Stepwise substitutions in an antibody against survivin

A histidine at the end of a survivin helix sat between the two chains of an antibody Fv, touched by both. Charged residues lay on one side of it, and a loop of small residues ran off the other. All structures described here were modeled, and the binding outcomes were predicted from those models rather than measured.

The survivin sequence: MSDMRARIKEALEEFDMHFFNDRLETFKDWPFQENCECTPEKLAAAGFVYCGTENEPDLVKCYVCLKELDGWEPEDDPWKEHVGHSGACPFLKYENIMGITLKEFCELEKARMMNHCMKGIKHSKAEWSEKRDEIQEKIFGKQKQ

The starting antibody: VH: QVQLKESGPGLVAPSQSLSITCTVSGFSHDMYLDNWVRQPPGKGLEWLGMIYNDGTIDYNSALKSRLSISKDNSKSQVFLKMNSLHTDDTARYYCARGPTRYMEYWGQGTTLTVSS VL: DIQMTQSPASLSASVGETVTITCRASGNINKYLAWYQQKQGKSPQLLVYYASELADGVPSRFSGSGSGTQYSLKINSLQPEDFGSYYCQHDKNTPLTFGGGTKLEIK

Computed backbone of the complex, before any changes:
Amino acid sequence: MSDMRARIKEALEEFDMHFFNDRLETFKDWPFQENCECTPEKLAAAGFVYCGTENEPDLVKCYVCLKELDGWEPEDDPWKEHVGHSGACPFLKYENIMGITLKEFCELEKARMMNHCMKGIKHSKAEWSEKRDEIQEKIFGKQKQ
Amino acid sequence: QVQLKESGPGLVAPSQSLSITCTVSGFSHDMYLDNWVRQPPGKGLEWLGMIYNDGTIDYNSALKSRLSISKDNSKSQVFLKMNSLHTDDTARYYCARGPTRYMEYWGQGTTLTVSS
Amino acid sequence: DIQMTQSPASLSASVGETVTITCRASGNINKYLAWYQQKQGKSPQLLVYYASELADGVPSRFSGSGSGTQYSLKINSLQPEDFGSYYCQHDKNTPLTFGGGTKLEIK
């Protein structure tokens, strides 16, 4: 329903993240700009996009495997951290995405879309569980009075 | 179907070298991180090192001078070598594998005894 | 290097009780923490990763929690098969380190 449409729209809006410059542009509010190994350029090259908020100012996400990483320290190497926390990510097979074949690109995009679909399925299951709990509270909570 | 199996010498004299082989099977790809962990009798777990898919290696800081980790992808094998053995190196040695730095799959372990 | 301090070192409890095991890291590990169970004479098995995510096949009576430097593993309604040793391990960066372990014995 509306949730499925939102999940698909999110996945389609993130398609541009296949391109390095689009990933790099997400890092305008990245907290480590100087004297660090975890630079926006290296983060983008490692497949990350910035997802930071006031509460989580160094949050990033791989646009393919959707793994979220935080707790960055200045000496952290983005590629090494991507491997260390999500080593099965298909993005990690390709050091130079501009040099891959069309078949390889299609395999990467298939994996990206599959990951978005699986995230959407997990989210839908959680929403159904919450709705069930709300209905149960309304029924049994009213009986207390 | 997935398996990791360690094989090693069992008994070794002090000052000699240890070589243990981890044979890996049943995995559909090789994008994993491989770890070595040991456990002395009646004690806890101690991480020894890790080899990344690209061949990069991280070692336990205290043991780094005595350790060497390598792999042979054509044989699906990971190797641990430790030099200058002491009786304190007596332990069960495990290989362990995961898609990330935590260890999802473990071998059964092989026991090394360092004794004259 | 980050050190893990695990407590208690040993714990006795009855079947049906709820137990909690804790780990403290010497620095912020940002939920990069795993829990392992090791039954007598067996290899360790992954229970929890990323502080609170259950590994496949792990019963829901196990739960992990925590953030920053403080983490816990909770076992609700203890079963006979739950006795053994439990280890935390941070996986934020290398070197990876384990807690000292908790031996869980059934009264």

Numbering is sequential along each chain. Antibody residues are marked heavy or light, and all others, including that histidine, His85, belong to survivin. Each step was compared with the parent sequence, the best design up to that point.

The first step was heavy P99E, at a CDR-H3 proline whose backbone hydrogen-bonded to that of Gly87. The variant was predicted to bind more strongly and became the parent sequence. The glutamate kept the bond and also packed against Ala88, which probably outweighed a lost contact between heavy Thr100 and Ser86.

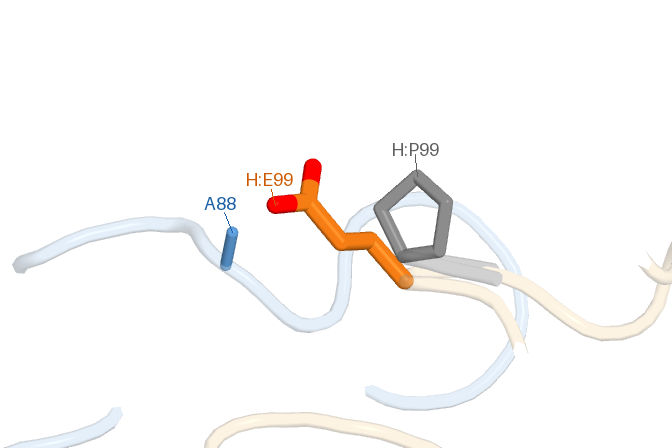
Heavy P99E beside Ala88, with the old side chain gray, the new one orange and the target blue. Only one of the repeated predictions is pictured each time, with dashes for its possible hydrogen bonds; the text counts only contacts that most of the models share.

Light K92L replaced a CDR-L3 lysine that formed a salt bridge with Glu73, hydrogen-bonded to the Gly71 backbone and bonded to His85 through its own backbone. The prediction classed it as strongly affinity-reducing, and it was dropped. No reliable pose emerged, plausibly because leucine can supply neither of the side chain's polar contacts.

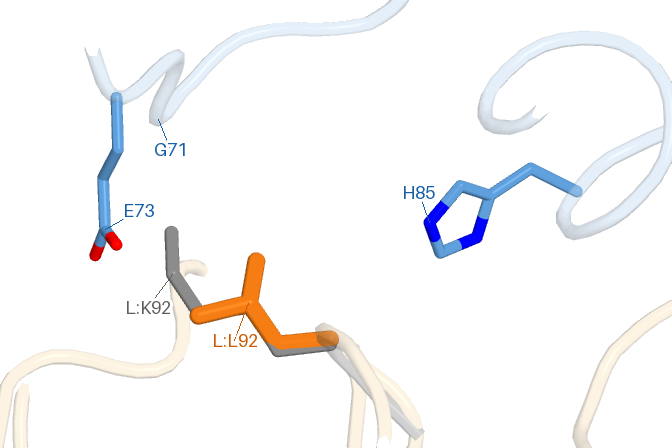
Light K92L overlaid on the earlier pose, with Gly71, Glu73 and His85.

Heavy D58L + heavy E99K + light D91Y changed, respectively, a salt bridge partner of Lys80, the glutamate against Gly87 and Ala88, and an aspartate grazing His85. The variant was expected to fall far short of the parent sequence. It could not be placed with confidence. Losing the salt bridge may have mattered, but no substitution could be singled out.

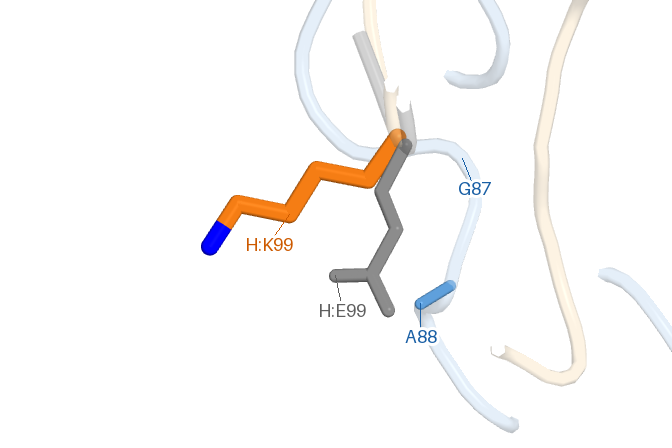
Heavy E99K overlaid on the earlier pose, with Gly87 and Ala88.

Light Y32F + D91E + K92R altered the same light-chain aspartate and lysine, along with a CDR-L1 tyrosine that rested on Leu69 and His85 and hydrogen-bonded to the Asp70 backbone. Weaker binding was predicted. Light Phe32 kept the packing but had no hydroxyl for the bond, and light Glu91 still only grazed His85. Light Arg92 traded Glu73 for salt bridges with Asp76 and Glu81. Together, even these conservative substitutions seemed to disturb the polar fit.

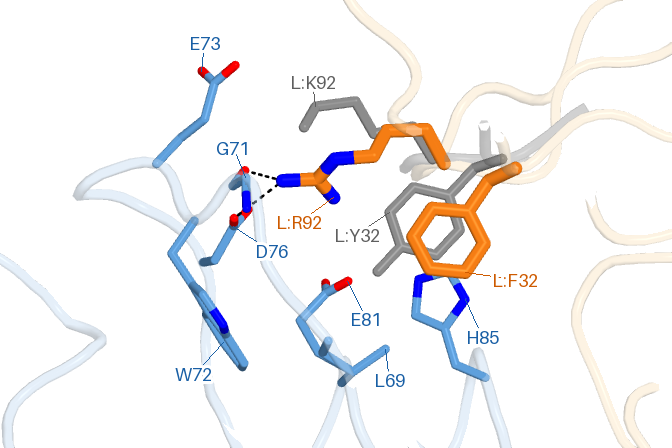
Light K92R + Y32F among Leu69, Gly71, Glu73, Asp76, Glu81 and His85.

Heavy M31R replaced a CDR-H1 methionine lying against Lys93. It was computed to be affinity-neutral and was not kept. The arginine hydrogen-bonded to the Gly87 backbone and leaned on Ala88, apparently an even exchange for the old contact.

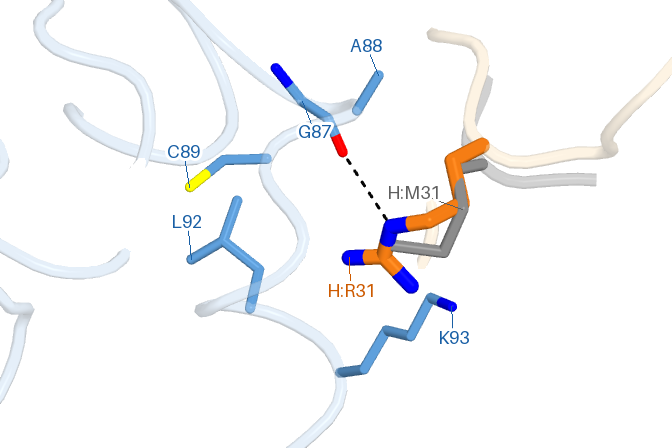
Heavy M31R near Gly87, Ala88, Leu92 and Lys93.

Heavy L33F + Y52L + E99F changed a leucine touching Gly84, a CDR-H2 tyrosine against Lys80 and Val83, and the glutamate beside Gly87 and Ala88. The variant was expected to trail the parent sequence by a wide margin. Its pose was too uncertain to interpret, though two new rings may have crowded a closely fitting surface.

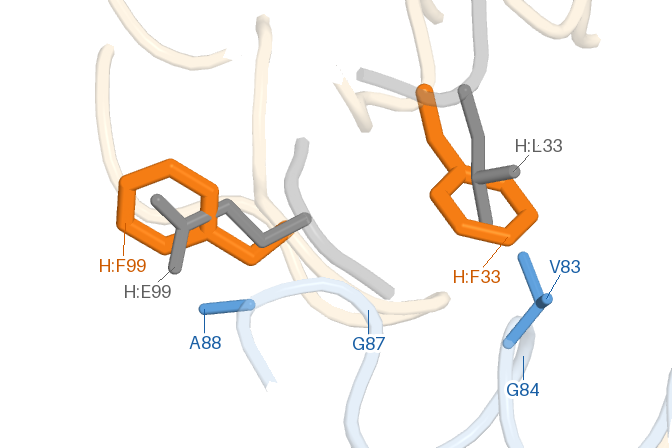
Heavy E99F + L33F with Val83, Gly84, Gly87 and Ala88.

Heavy G55R added a long, basic side chain at a CDR-H2 glycine that had no stable contact with survivin. Predicted binding was on par with the parent sequence, which was retained. The arginine found no lasting partner either, likely explaining the lack of effect.

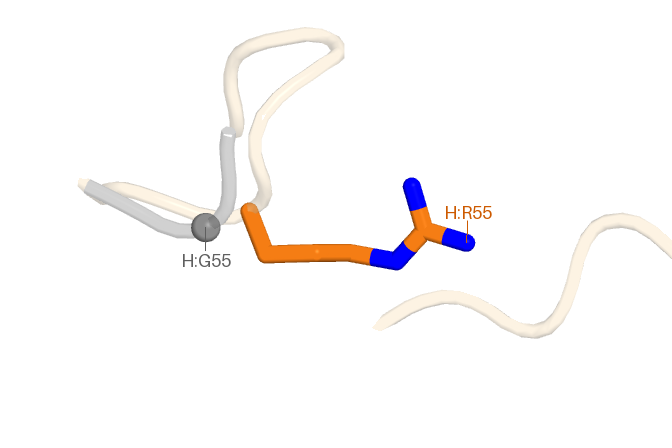
Heavy G55R, with no target residue near enough to draw.

Heavy R101D reversed the charge of a CDR-H3 arginine that paired with Glu81, hydrogen-bonded to His85, and held Gly84 through packing and a backbone-to-backbone bond. It was classed as strongly affinity-reducing in the prediction. No dependable pose was found. A short, acidic side chain would presumably be repelled by Glu81 where the arginine had been attracted.

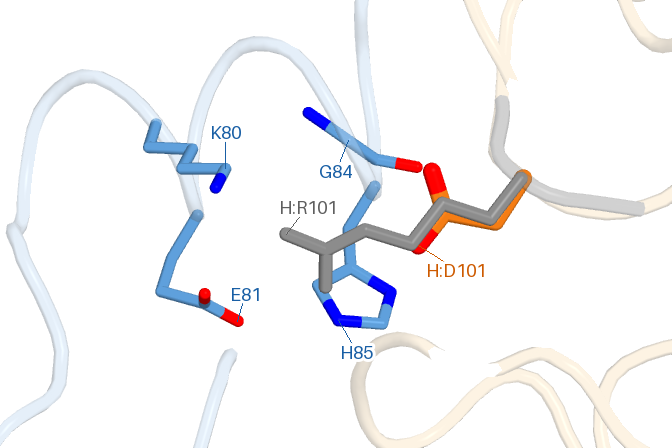
Heavy R101D overlaid on the earlier pose, with Lys80, Glu81, Gly84 and His85.

Heavy T100S removed a methyl group from the CDR-H3 threonine resting on His85. The variant was expected to surpass the parent sequence and took its place. The serine still touched His85 and gained a hydrogen bond to its backbone, although heavy Asn53 lost one to the Gly87 backbone. The unbranched side chain may have been freer to orient its hydroxyl.

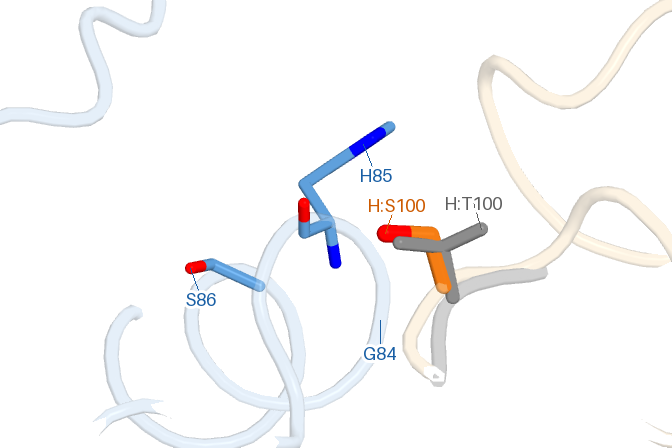
Heavy T100S beside Gly84, His85 and Ser86.

Light K92L was then applied to the new parent sequence, where the lysine still engaged Gly71, Glu73 and His85. Much weaker binding was predicted. The leucine kept only the backbone's bond to His85, and light Tyr32 also lost its bond to Asp70. This suggested that the lysine both matched an acidic loop and steadied neighboring contacts.

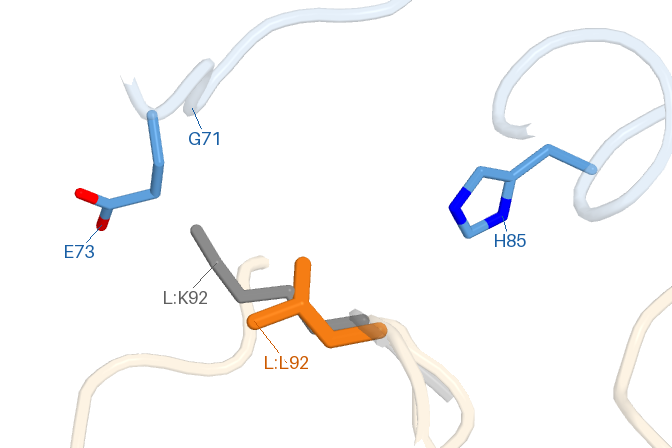
Light K92L with Gly71, Glu73 and His85.

Light E53K reversed the charge of a CDR-L2 glutamate that just brushed Lys122. It was computed to be affinity-reducing. The new lysine made no stable contact, and heavy Asn53 regained its bond to Gly87. The glutamate may have offered a loose attraction to Lys122, though so faint a contact explained little.

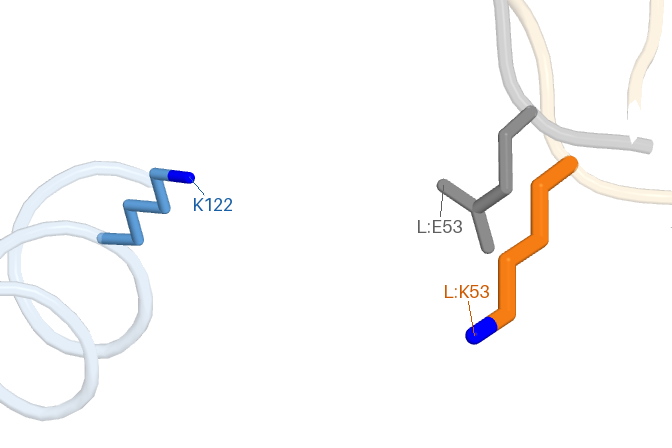
Light E53K with Lys122.

Heavy H29D + heavy R101Y + light D91Y changed a histidine at the fringe of Ala88, the arginine paired with Glu81, and the aspartate near His85. The variant was expected to fall far below the parent sequence. Heavy Tyr101 kept the backbone bond to Gly84 and lay against Gly84 and His85, but lost the salt bridge and the His85 hydrogen bond. The other two added no contacts, while heavy Ser100 gained a bond to the Gly84 backbone. The missing arginine was a likely cause, in line with heavy R101D, but this step did not isolate it.

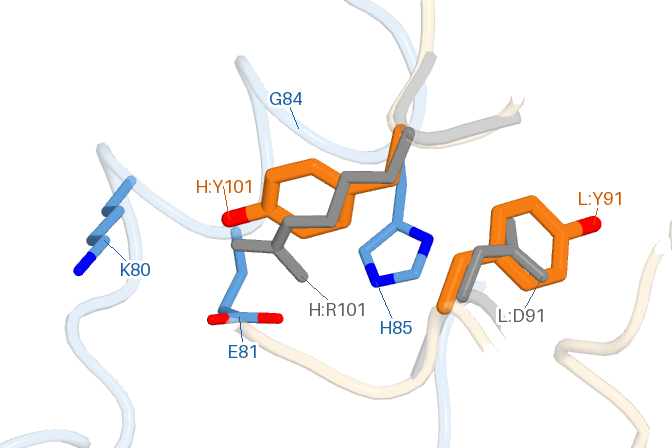
Heavy R101Y + light D91Y with Lys80, Glu81, Gly84 and His85.

Heavy M31I + light N30R + light E53D replaced the methionine, now against Ala88 and Lys93, an asparagine touching Gly71, and the glutamate near Lys122. The variant was predicted to bind more weakly. Heavy Ile31 shifted to Gly87 and Leu92, light Arg30 added a salt bridge with Asp70, and light Asp53 had no steady partner. The extra salt bridge evidently did not ensure a net gain.

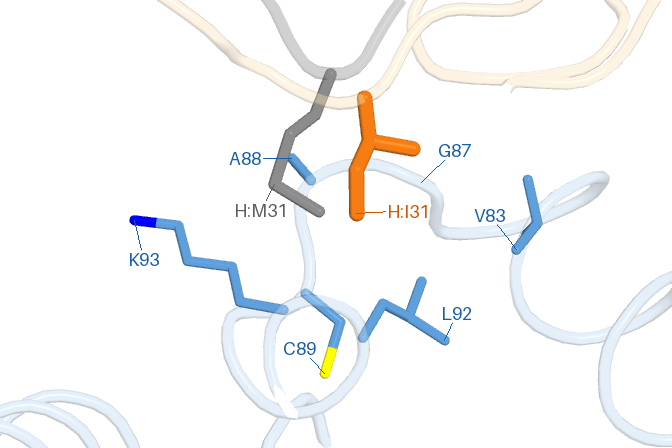
Heavy M31I near Gly87, Ala88, Leu92 and Lys93.

Heavy M31R + D54E + G55R changed that methionine and two CDR-H2 residues that lacked stable target contacts. The prediction classed it as affinity-enhancing, and it became the parent sequence. Heavy Arg31 hydrogen-bonded to the Ala88 backbone and packed against Ala88 and Lys93, despite the latter's like charge. Heavy Arg55 formed a salt bridge with Glu95, while heavy Glu54 stayed unengaged. Heavy Tyr52 left Lys80 to touch Gly87 and bond to its backbone, and heavy Arg101 gained a bond to the Lys80 backbone. Each new arginine had been neutral alone in an earlier parent sequence, so the gain may have depended on the combination or its context.

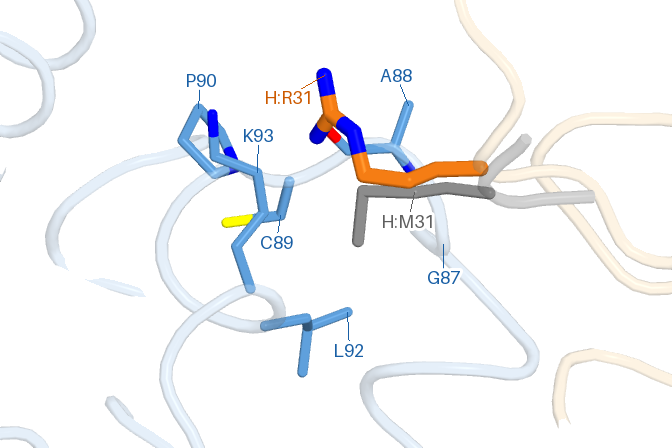
Heavy M31R with Gly87, Ala88, Pro90 and Lys93.

Heavy R31W + light Y32E + light D91Q replaced the arginine on Ala88 and Lys93, the tyrosine on Leu69, Asp70 and His85, and the aspartate near His85. The variant was expected to fall short of the parent sequence. Heavy Trp31 touched only Lys93, light Glu32 hydrogen-bonded to His85 but gave up Leu69 and Asp70, and light Gln91 had no stable contact. Heavy Leu33, heavy Arg101 and light Asn30 also lost contacts, suggesting a general loosening.

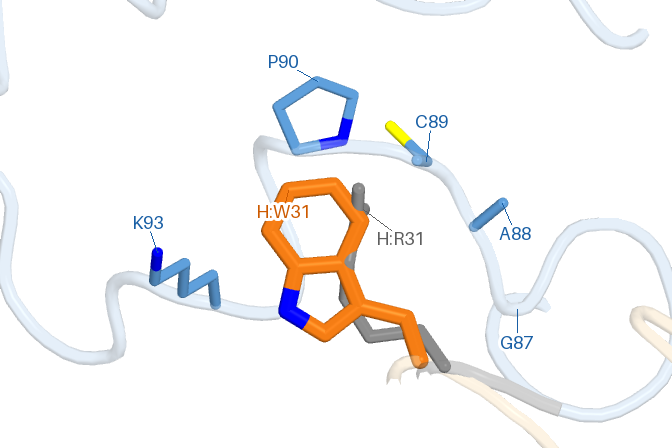
Heavy R31W near Gly87, Ala88 and Lys93.

Heavy R31H + L33I + D58E altered the same arginine, the leucine on Gly84 and the aspartate paired with Lys80. Predicted binding was weaker, and the parent sequence stood. Heavy Ile33 touched Val83 and Gly84, and heavy Glu58 kept the salt bridge, but heavy His31 only skimmed Gly87 and Ala88. That looser hold on the loop was a plausible cause, though it was not tested alone.

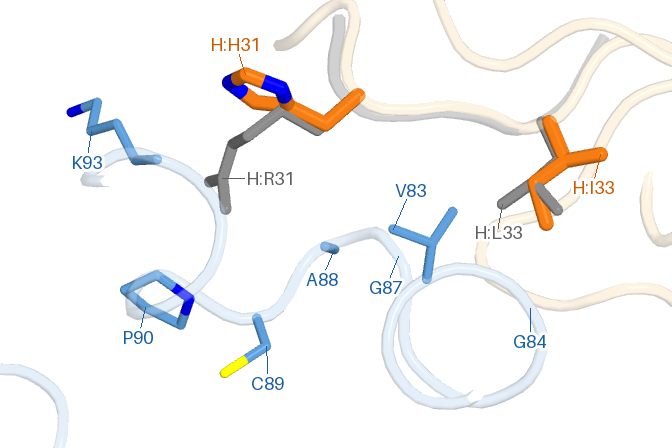
Heavy R31H + L33I with Val83, Gly84, Gly87, Ala88 and Lys93.

The best design overall carried heavy M31R + D54E + G55R + P99E + T100S and an unchanged light chain. It was predicted to bind far better than the starting antibody, with a confidently modeled interface.

Its sequence: VH: QVQLKESGPGLVAPSQSLSITCTVSGFSHDRYLDNWVRQPPGKGLEWLGMIYNERTIDYNSALKSRLSISKDNSKSQVFLKMNSLHTDDTARYYCARGESRYMEYWGQGTTLTVSS VL: DIQMTQSPASLSASVGETVTITCRASGNINKYLAWYQQKQGKSPQLLVYYASELADGVPSRFSGSGSGTQYSLKINSLQPEDFGSYYCQHDKNTPLTFGGGTKLEIK

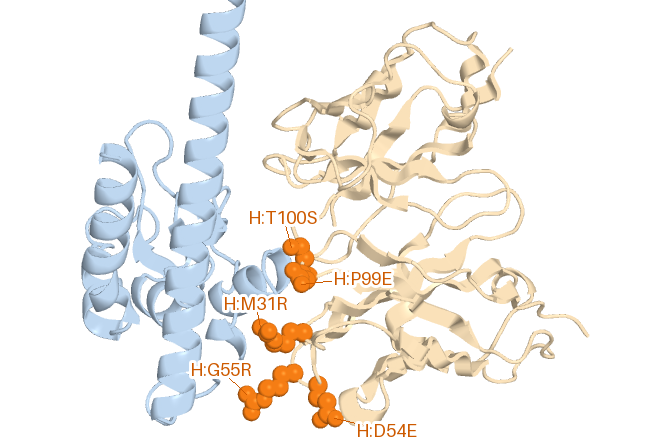
The whole final complex, with survivin pale blue, the antibody pale orange and the substituted side chains as orange spheres.

The predictions favored a binder that surrounded His85 and matched the charges beside it. The clearest needs were arginine at heavy 101 for Glu81 and lysine at light 92 for Glu73. Less directly, they supported tyrosine at light 32, offering both a ring and a hydroxyl, an acid at heavy 58 facing Lys80, and glutamate at light 53. Along the stretch from His85 to Ala88, they favored serine at heavy 100 and glutamate at heavy 99, both bonded to the target's backbone, with heavy Leu33 and heavy Tyr52 covering Gly84 and Val83. Arginines at heavy 31 and 55, reaching Ala88 and Glu95, were favored as a set with heavy Glu54. The changes to avoid were removing the positive charge at heavy 101 or light 92, reversing the charge at light 53, and replacing several established contacts at once, even with similar side chains.